# Side-chain swaps in a nanobody designed against a HicB-like antitoxin domain

The starting design is a 120-residue nanobody modelled against a HicB-like antitoxin domain-containing protein from Alphaproteobacteria. Its CDR2 lies across the target's strands, while CDR3 pairs with a strand's backbone and continues along a helix.

Target sequence: METSMATAYYPAIIERGNDGFGVTFPDLPGCTSFGTSLQDAARNAEEALDGHLNVAAEYGDSIPEPSNLDEIGHHPDVDEVARLLVRVERPGRAVRLNITLDEGLLARIDRVAKNRSGFLAEAARRALQSAGA

Starting binder sequence: QVQLQESGGGLVQAGGSLRLSCAASGSTSSINAMGWYRQAPGKEREFVAGIFSNGFANYADSVKGRFTISRDNDTVYLQMNSLKPEDTAVYYCAADLGGPVAHYGYMKYWGQGTQVTVSS

Folding the sequences together gives this model.
Amino acid sequence: METSMATAYYPAIIERGNDGFGVTFPDLPGCTSFGTSLQDAARNAEEALDGHLNVAAEYGDSIPEPSNLDEIGHHPDVDEVARLLVRVERPGRAVRLNITLDEGLLARIDRVAKNRSGFLAEAARRALQSAGA
Amino acid sequence: QVQLQESGGGLVQAGGSLRLSCAASGSTSSINAMGWYRQAPGKEREFVAGIFSNGFANYADSVKGRFTISRDNDTVYLQMNSLKPEDTAVYYCAADLGGPVAHYGYMKYWGQGTQVTVSS
Repeated sequence: METSMATAYYPAIIERGNDGFGVTFPDLPGCTSFGTSLQDAARNAEEALDGHLNVAAEYGDSIPEPSNLDEIGHHPDVDEVARLLVRVERPGRAVRLNITLDEGLLARIDRVAKNRSGFLAEAARRALQSAGA
Repeated sequence: QVQLQESGGGLVQAGGSLRLSCAASGSTSSINAMGWYRQAPGKEREFVAGIFSNGFANYADSVKGRFTISRDNDTVYLQMNSLKPEDTAVYYCAADLGGPVAHYGYMKYWGQGTQVTVSS
């Protein structure tokens, strides 16, 4: 049983664009960021990876294992300027809870959310940020 | 407070083209990322393409070179060329607020979807 977060490194590809640099993660389709400088792109890539894994875990989606950077190919249509391994602390294990909510509120959540657990976890995270915790 | 409306779906023969549009309305001034996801019957949802307000675009490997995403303020377009039967799916527009990071599969706002059917 794993009781702590695990460190992992995901490969990221940095591409040159017209007004800056875009970052993609080959193992995580849809996890993207950009920056106006390489340093900004790298910093934003860390935030993108952390956010993606936390949201995926909250929704109960599977998280792919990172690929080896040296095994990722090059796309001829991409002006790749850098590759890097981005460090992340993988999210903690989900814990099952029993809770009671108002029936009307739950219906409203179901209308907008992919699933209840993910919606509630994100709401709690935002509320904690507002409370300075 | 953001509503997304897709249009442009339909039936097309393999090798054909379609152009999808998605218009955002409501409190749109803070939308930084817009994009497209698709889901075929019996399959998991799949990222297709995304674009930031500064024009940086990215694509799933399965559509790279065939699809082009573009954006004009609060409207995003998906030009789909060389369509294949495996592109058949409901295409969903998505949008989110915030800075230079996007998680297209986990976006805050979603449209109702538009059907694209590619016949062989």

Numbering is sequential along each chain, not by an antibody scheme. Binder Pro100, Ala102 and Tyr104 form backbone hydrogen bonds with target Phe34, Thr32 and Gly30, respectively, and binder framework residue Phe47 rests on target Pro29 and Gly30.

All structures and outcomes here come from computational prediction, not measurement. Each trial applies swaps to the parent, the best binder so far.

## Trial 1: p.Tyr106Trp

In CDR3, binder Tyr106 lies against target helix residues His52, Val55, Ala56 and Tyr59 and hydrogen-bonds to Asp61. The swap is predicted to reduce affinity sharply and is dropped. The variant cannot be placed reliably, perhaps because tryptophan is bulkier and lacks the hydroxyl that can reach target Asp61.

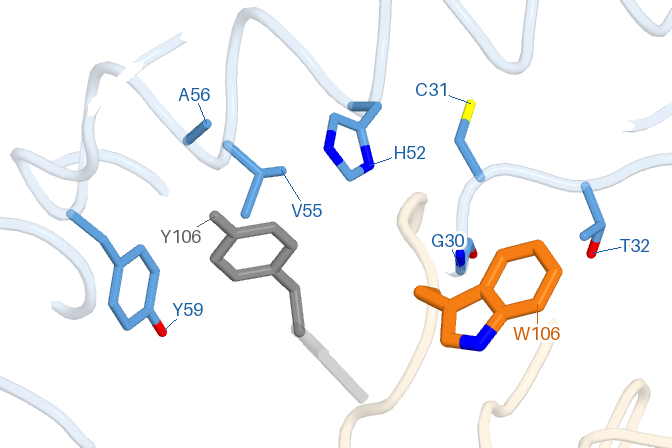
p.Tyr106Trp overlaid on the parent's pose, with the old side chain gray, the new one orange and target residues, including His52, Val55 and Tyr59, blue. In every panel, a dashed line is a polar contact in that particular model; the text follows the consensus of the predictions, so the two can differ.

## Trial 2: p.Phe52Leu

Binder Phe52, in CDR2, covers target strand residues Thr32, Ser33 and Phe34. With leucine, binding is expected to stay level, and the parent stands. Leu52 only grazes target Phe34, but binder Phe56 gains contact there as Pro100 loses it, possibly compensating.

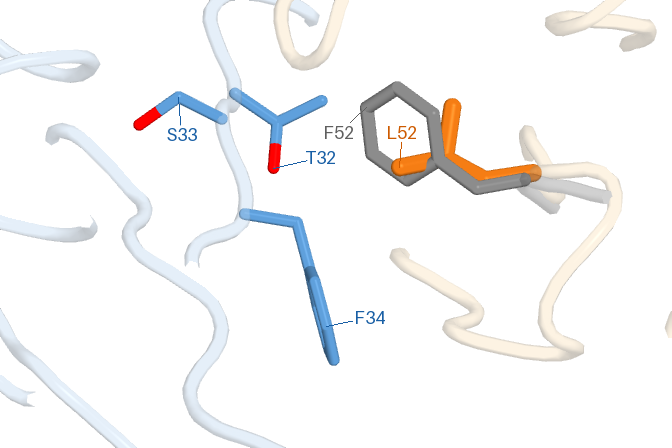
p.Phe52Leu beside target Thr32, Ser33 and Phe34.

## Trial 3: p.Phe56Leu, p.Asn58Ser, p.Pro100Lys

Binder Phe56 touches target Glu15 and Gly22, Asn58 touches target Thr24 and Thr32, and Pro100 meets target Phe34 and Asn44. Predicted binding after these swaps is much weaker, and they are discarded. No dependable pose emerges. Smaller CDR2 side chains or a charge replacing rigid proline could each be responsible.

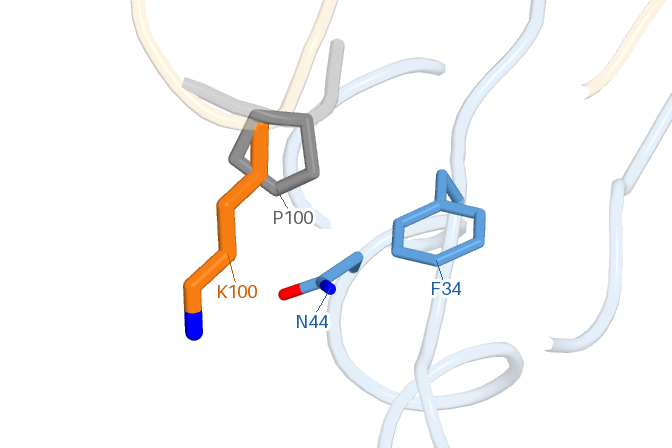
p.Pro100Lys with target Phe34 and Asn44.

## Trial 4: p.Asn58Thr, p.Ala102Val, p.His103Phe

Binder Asn58 rests on target Thr24 and Thr32, Ala102 bonds to the Thr32 backbone, and His103 meets the target helix at Ala48, Gly51 and His52. The variant's modelled affinity appears higher, making it the new parent.

Binder Thr58 keeps the old contacts, but CDR3 slips by one residue. Val101 takes over the backbone bond to target Phe34 from Pro100, and Val102 settles against target Asn44, Glu47 and Ala48. Phe103 bonds to the target Thr32 backbone and covers Gly30, while binder Tyr104 moves to the helix. This register may bury nonpolar side chains better, though no single swap can be credited.

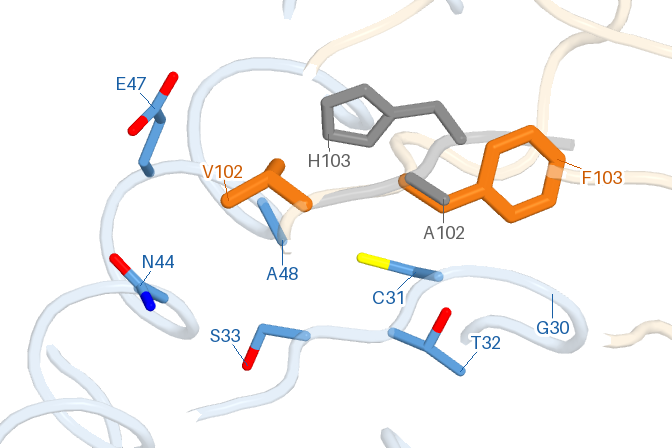
p.His103Phe and p.Ala102Val with target Gly30, Thr32, Asn44, Glu47 and Ala48.

## Trial 5: p.Phe56Val, p.Val101Gly, p.Gly105Asp

Binder Phe56 contacts target Gly22 and Phe34, Val101 contacts target Phe34 and Asn44, and Gly105 skims target Gly30, Cys31 and His52. The computed binding call is a large loss, so the parent stays. The pose becomes uncertain, plausibly because nonpolar surface is removed while a charge enters a confined spot.

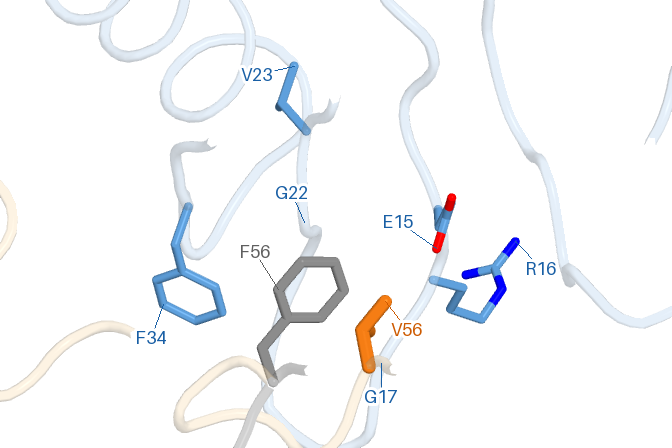
p.Phe56Val near target Glu15, Gly22 and Phe34.

## Trial 6: p.Phe52Ile, p.Phe103His, p.Lys108Pro

Binder Phe52 lies on target Thr32 and Ser33, Phe103 covers target Gly30, and Lys108 brushes target Val112. Together the swaps greatly reduce predicted affinity and are rejected. No trustworthy complex results. Histidine may suit the new register poorly, or isoleucine's branching or proline's rigidity may distort the loops.

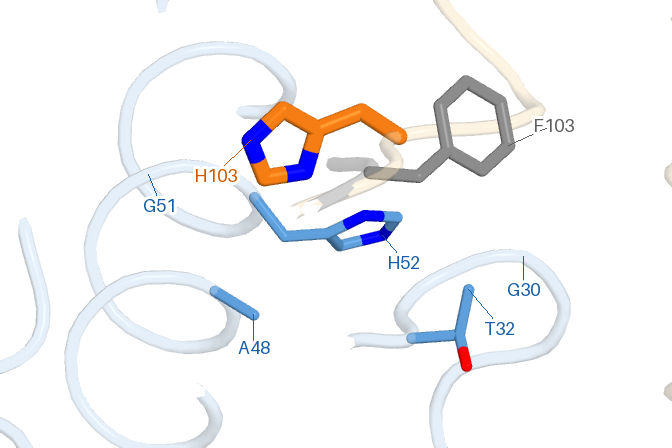
p.Phe103His with target Gly30, Thr32 and His52.

## Trial 7: p.Phe103Tyr, p.Tyr104Phe, p.Tyr106Trp

Binder Phe103 sits at target Gly30 and Thr32, while Tyr104 and Tyr106 line the target helix between Ala48 and Tyr59. Binding is expected to decrease, and the parent is kept.

The binder moves and CDR3 returns to its starting register, with Tyr103 on the helix and Phe104 at target Gly30. Trp106 retains target Val55 and Tyr59 but makes no bond to Asp61, which binder Glu44 now approaches. The register, lost bond and like charges may all contribute.

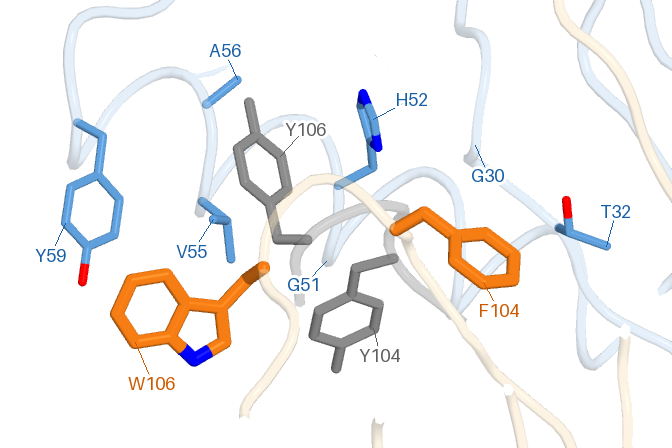
p.Tyr106Trp and p.Tyr104Phe with target Gly30, His52, Val55 and Tyr59.

## Trial 8: p.Tyr106Asn

Binder Tyr106 still spans the target helix and bonds to Asp61. Modelled binding after the swap is weaker, and tyrosine stays. Asn106 finds no consistent partner, the pose changes, and binder Glu44 again nears target Asp61. Asparagine is probably too short and polar to replace the ring.

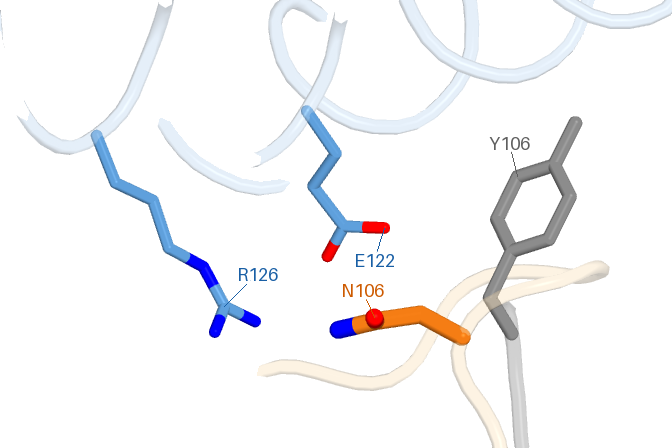
p.Tyr106Asn near target Glu122 and Arg126, with the parent overlaid on the new pose.

## Trial 9: p.Phe103Glu

Binder Phe103 covers target Gly30 and pairs with the Thr32 backbone. The variant's predicted affinity appears far lower, so it is set aside. Its placement is unreliable, suggesting that a carboxylate cannot replace a ring against the backbone that glycine leaves exposed.

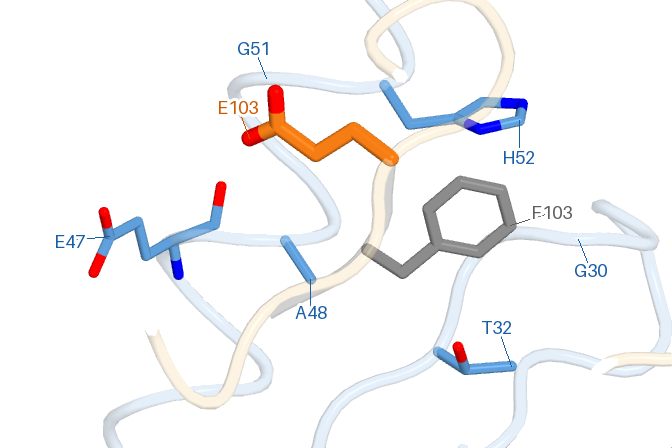
p.Phe103Glu with target Gly30, Thr32 and Glu47.

## Trial 10: p.Phe56Leu

Binder Phe56 bridges target Gly22 and Phe34. The computed call is a large loss, and phenylalanine is retained. No convincing pose remains. Since leucine is also hydrophobic, the ring's reach and flatness probably matter, and this swap alone could account for trial 3.

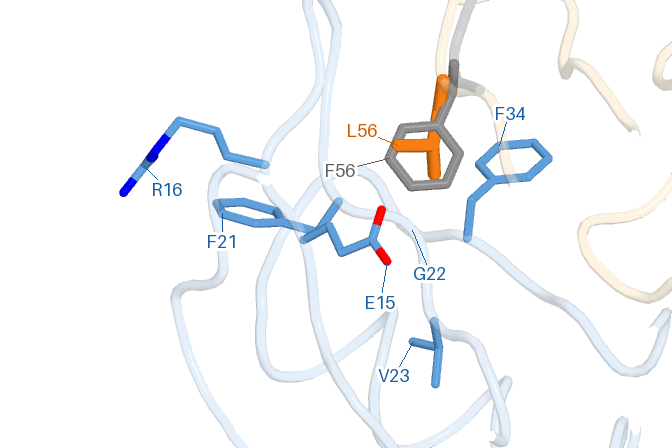
p.Phe56Leu with target Glu15, Gly22 and Phe34.

## Trial 11: p.Asn54Val, p.Tyr104Thr, p.Lys108Asp

Binder Asn54 touches target Phe34, Tyr104 lies along target Ala48, Gly51, His52 and Val55, and Lys108 grazes target Val112. The swaps are predicted to enhance affinity, and all three are carried forward.

In the shifted pose, Val54 stays on target Phe34, Thr104 meets target His52 and Val55, and Asp108 has no lasting contact. Binder Thr58 gains a hydrogen bond to target Thr32, while Val101 leaves target Phe34 for Gly51. Valine may suit the aromatic neighbour better than asparagine, but its contribution is not isolated.

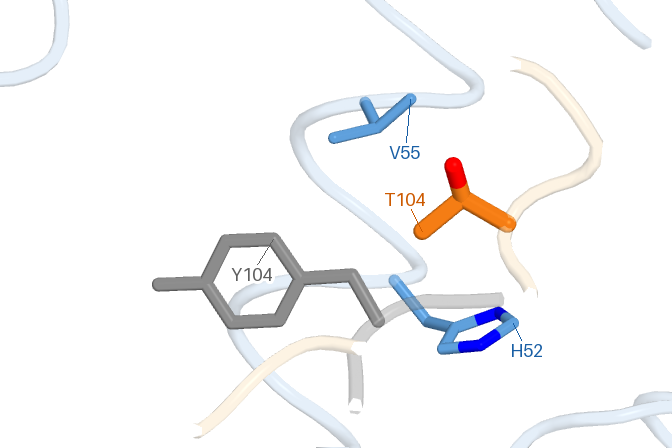
p.Tyr104Thr with target His52 and Val55, the parent overlaid on the new pose.

## Trial 12: p.Ser29Phe, p.Phe52Leu

Binder Ser29, in CDR1, has no regular target partner, while Phe52 covers target Thr32, Ser33 and Phe34. Binding is expected to increase, and this variant becomes the parent.

Phe29 also makes no sustained contact, and Leu52 only brushes the strand. The binder repositions, restoring Val101's backbone bond to target Phe34, while Thr58 trades its hydrogen bond for contact with target Thr24. The restored pairing may explain the gain. Leucine alone was neutral in an earlier parent, so credit remains unassigned.

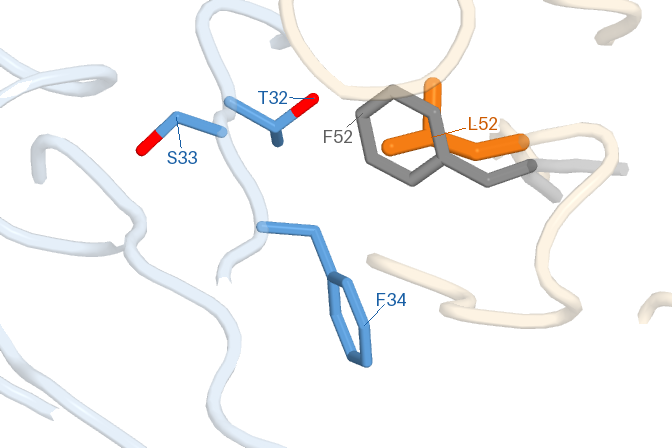
p.Phe52Leu against target Thr32, Ser33 and Phe34.

## Trial 13: p.Thr104Ile

Binder Thr104 touches target Gly51 and His52, with a backbone hydrogen bond to the latter. Predicted binding after the swap is about the same, so threonine remains. Ile104 keeps these interactions and adds target Ala48 and Val55, suggesting that extra nonpolar contact here offers little.

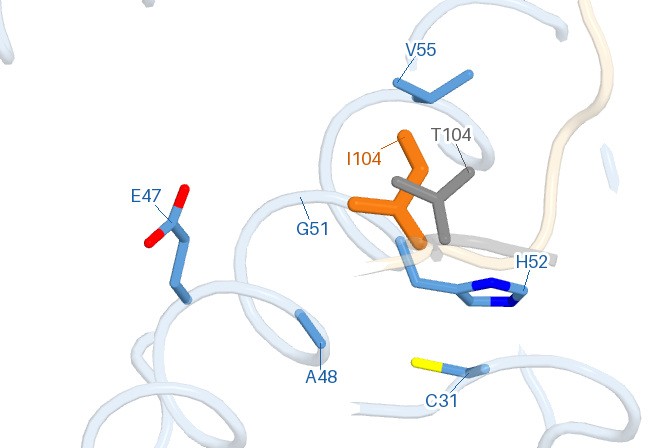
p.Thr104Ile with target Ala48, Gly51, His52 and Val55.

## Trial 14: p.Leu52Glu, p.Gly105Asp, p.Tyr106Val

Binder Leu52 lightly contacts target Thr32 and Phe34, Gly105 skims target Gly30, Cys31 and His52, and Tyr106 holds the helix and target Asp61. Modelled affinity appears far lower, and the swaps are abandoned. The binder cannot be positioned with confidence. Losing tyrosine probably contributes, and the two new charges may be costly to bury.

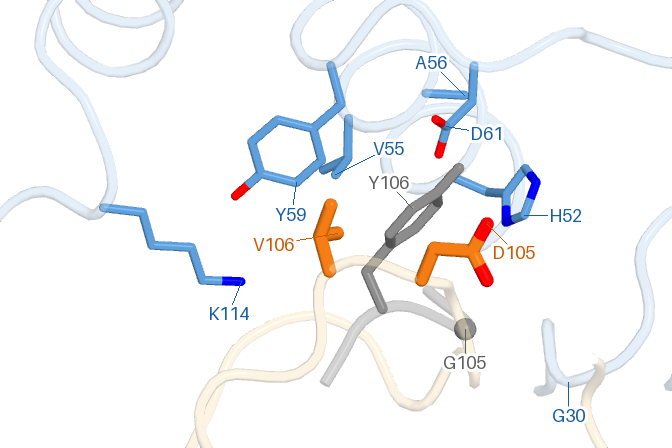
p.Tyr106Val and p.Gly105Asp overlaid on the parent's pose, with target Gly30, His52, Tyr59 and Asp61.

## Trial 15: p.Val101Gln

Binder Val101 rests against target Phe34 and bonds to its backbone. The computed call is essentially no change, and valine stays. Gln101 preserves both interactions and adds a hydrogen bond to target Asn44, which may merely replace bonds to water.

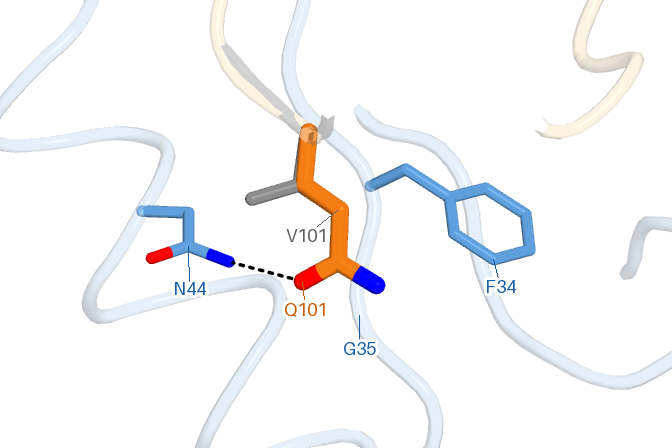
p.Val101Gln with target Phe34, Gly35 and Asn44.

## Trial 16: p.Phe103Trp, p.Gly105Ser

Binder Phe103 lies at target Gly30 and Thr32, with Gly105 close to target Gly30, Cys31 and His52. The pair is predicted to reduce affinity severely and is not kept. No reliable arrangement emerges. Both swaps add bulk near the same target loop, so either could cause crowding.

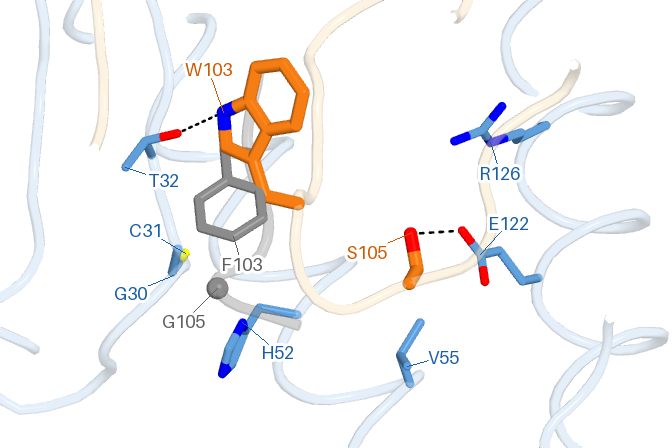
p.Phe103Trp and p.Gly105Ser with target Gly30, Cys31, Thr32 and His52.

## Trial 17: p.Thr104Ser

Binder Thr104 sits against target Gly51 and His52. With serine, binding is expected to stay level, leaving the parent unchanged. Ser104 contacts target Val55 instead, and binder Tyr106 gains packing against target Asp61. Alongside the isoleucine result, this suggests a tolerant position.

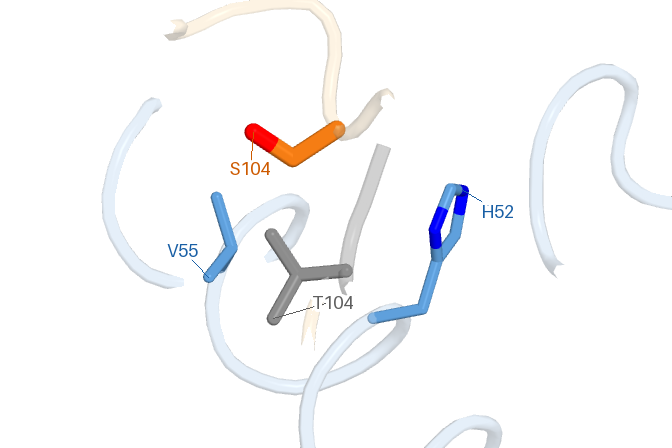
p.Thr104Ser with target His52 and Val55, the parent overlaid on the new pose.

## Trial 18: p.Ala33Val

Binder Ala33, in CDR1, makes no persistent target contact. Predicted binding after the swap is stronger, and it is adopted. Val33 makes none either, so the contacts do not explain the gain. It might support the neighbouring binder loops.

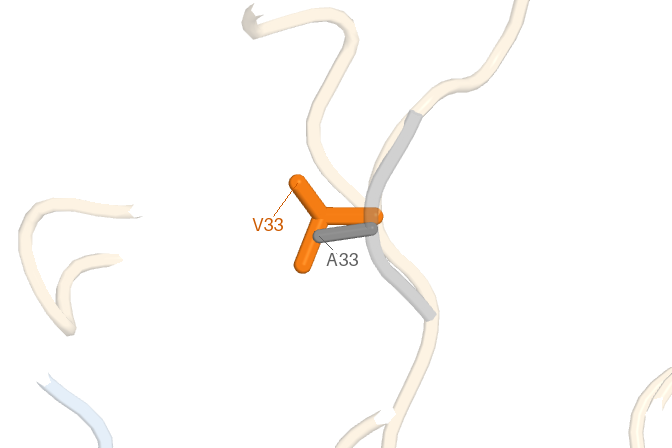
p.Ala33Val, with no target residue near enough to draw.

## The resulting design

The trial 18 variant is the best overall, with a confidently modelled interface and much stronger predicted binding than the start. It carries p.Ser29Phe, p.Ala33Val, p.Phe52Leu, p.Asn54Val, p.Asn58Thr, p.Ala102Val, p.His103Phe, p.Tyr104Thr and p.Lys108Asp.

Final binder sequence: QVQLQESGGGLVQAGGSLRLSCAASGSTFSINVMGWYRQAPGKEREFVAGILSVGFATYADSVKGRFTISRDNDTVYLQMNSLKPEDTAVYYCAADLGGPVVFTGYMDYWGQGTQVTVSS

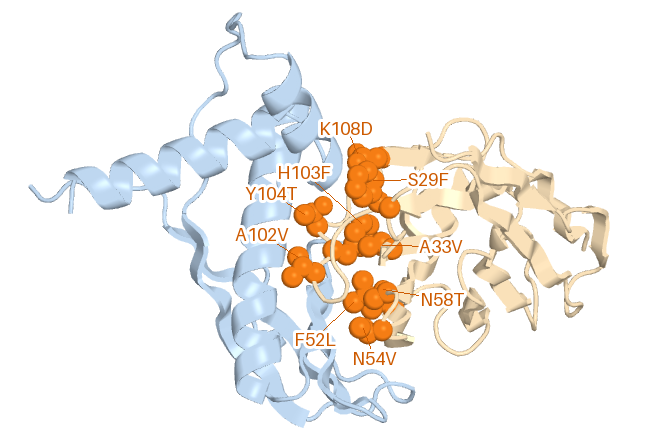
The final complex, with the target pale blue, the binder pale orange and side chains differing from the start as orange spheres.

## What the predictions favor against this target

The predictions favor a CDR3 that pairs with the target backbone at Phe34 and Thr32, through binder positions 101 and 103, while covering the adjacent helix. Aromatic binder residues have the clearest support: Phe56 across target Gly22 and Phe34, Phe103 over target Gly30, and Tyr106 along the helix with its bond to target Asp61.

Compact side chains accompany the gains, though none was tested alone: binder Val54 at target Phe34, Thr58 at target Thr24 and Thr32, and Val102 at target Asn44, Glu47 and Ala48. At the periphery, binder Phe47 covers target Pro29 and Gly30, Lys64 meets target His75 and Val78, and Asp96 forms a salt bridge with target Lys114. Valine is preferred to alanine at binder position 33, apparently indirectly.

There is latitude at binder positions 52 (phenylalanine or leucine), 101 (valine or glutamine) and 104 (threonine, isoleucine or serine). The predictions disfavor shrinking binder Phe56, placing an acid at 103 and replacing Tyr106, even with tryptophan. Binder Gly105 is also best left alone, although its replacements fare poorly only in combinations that leave the cause uncertain.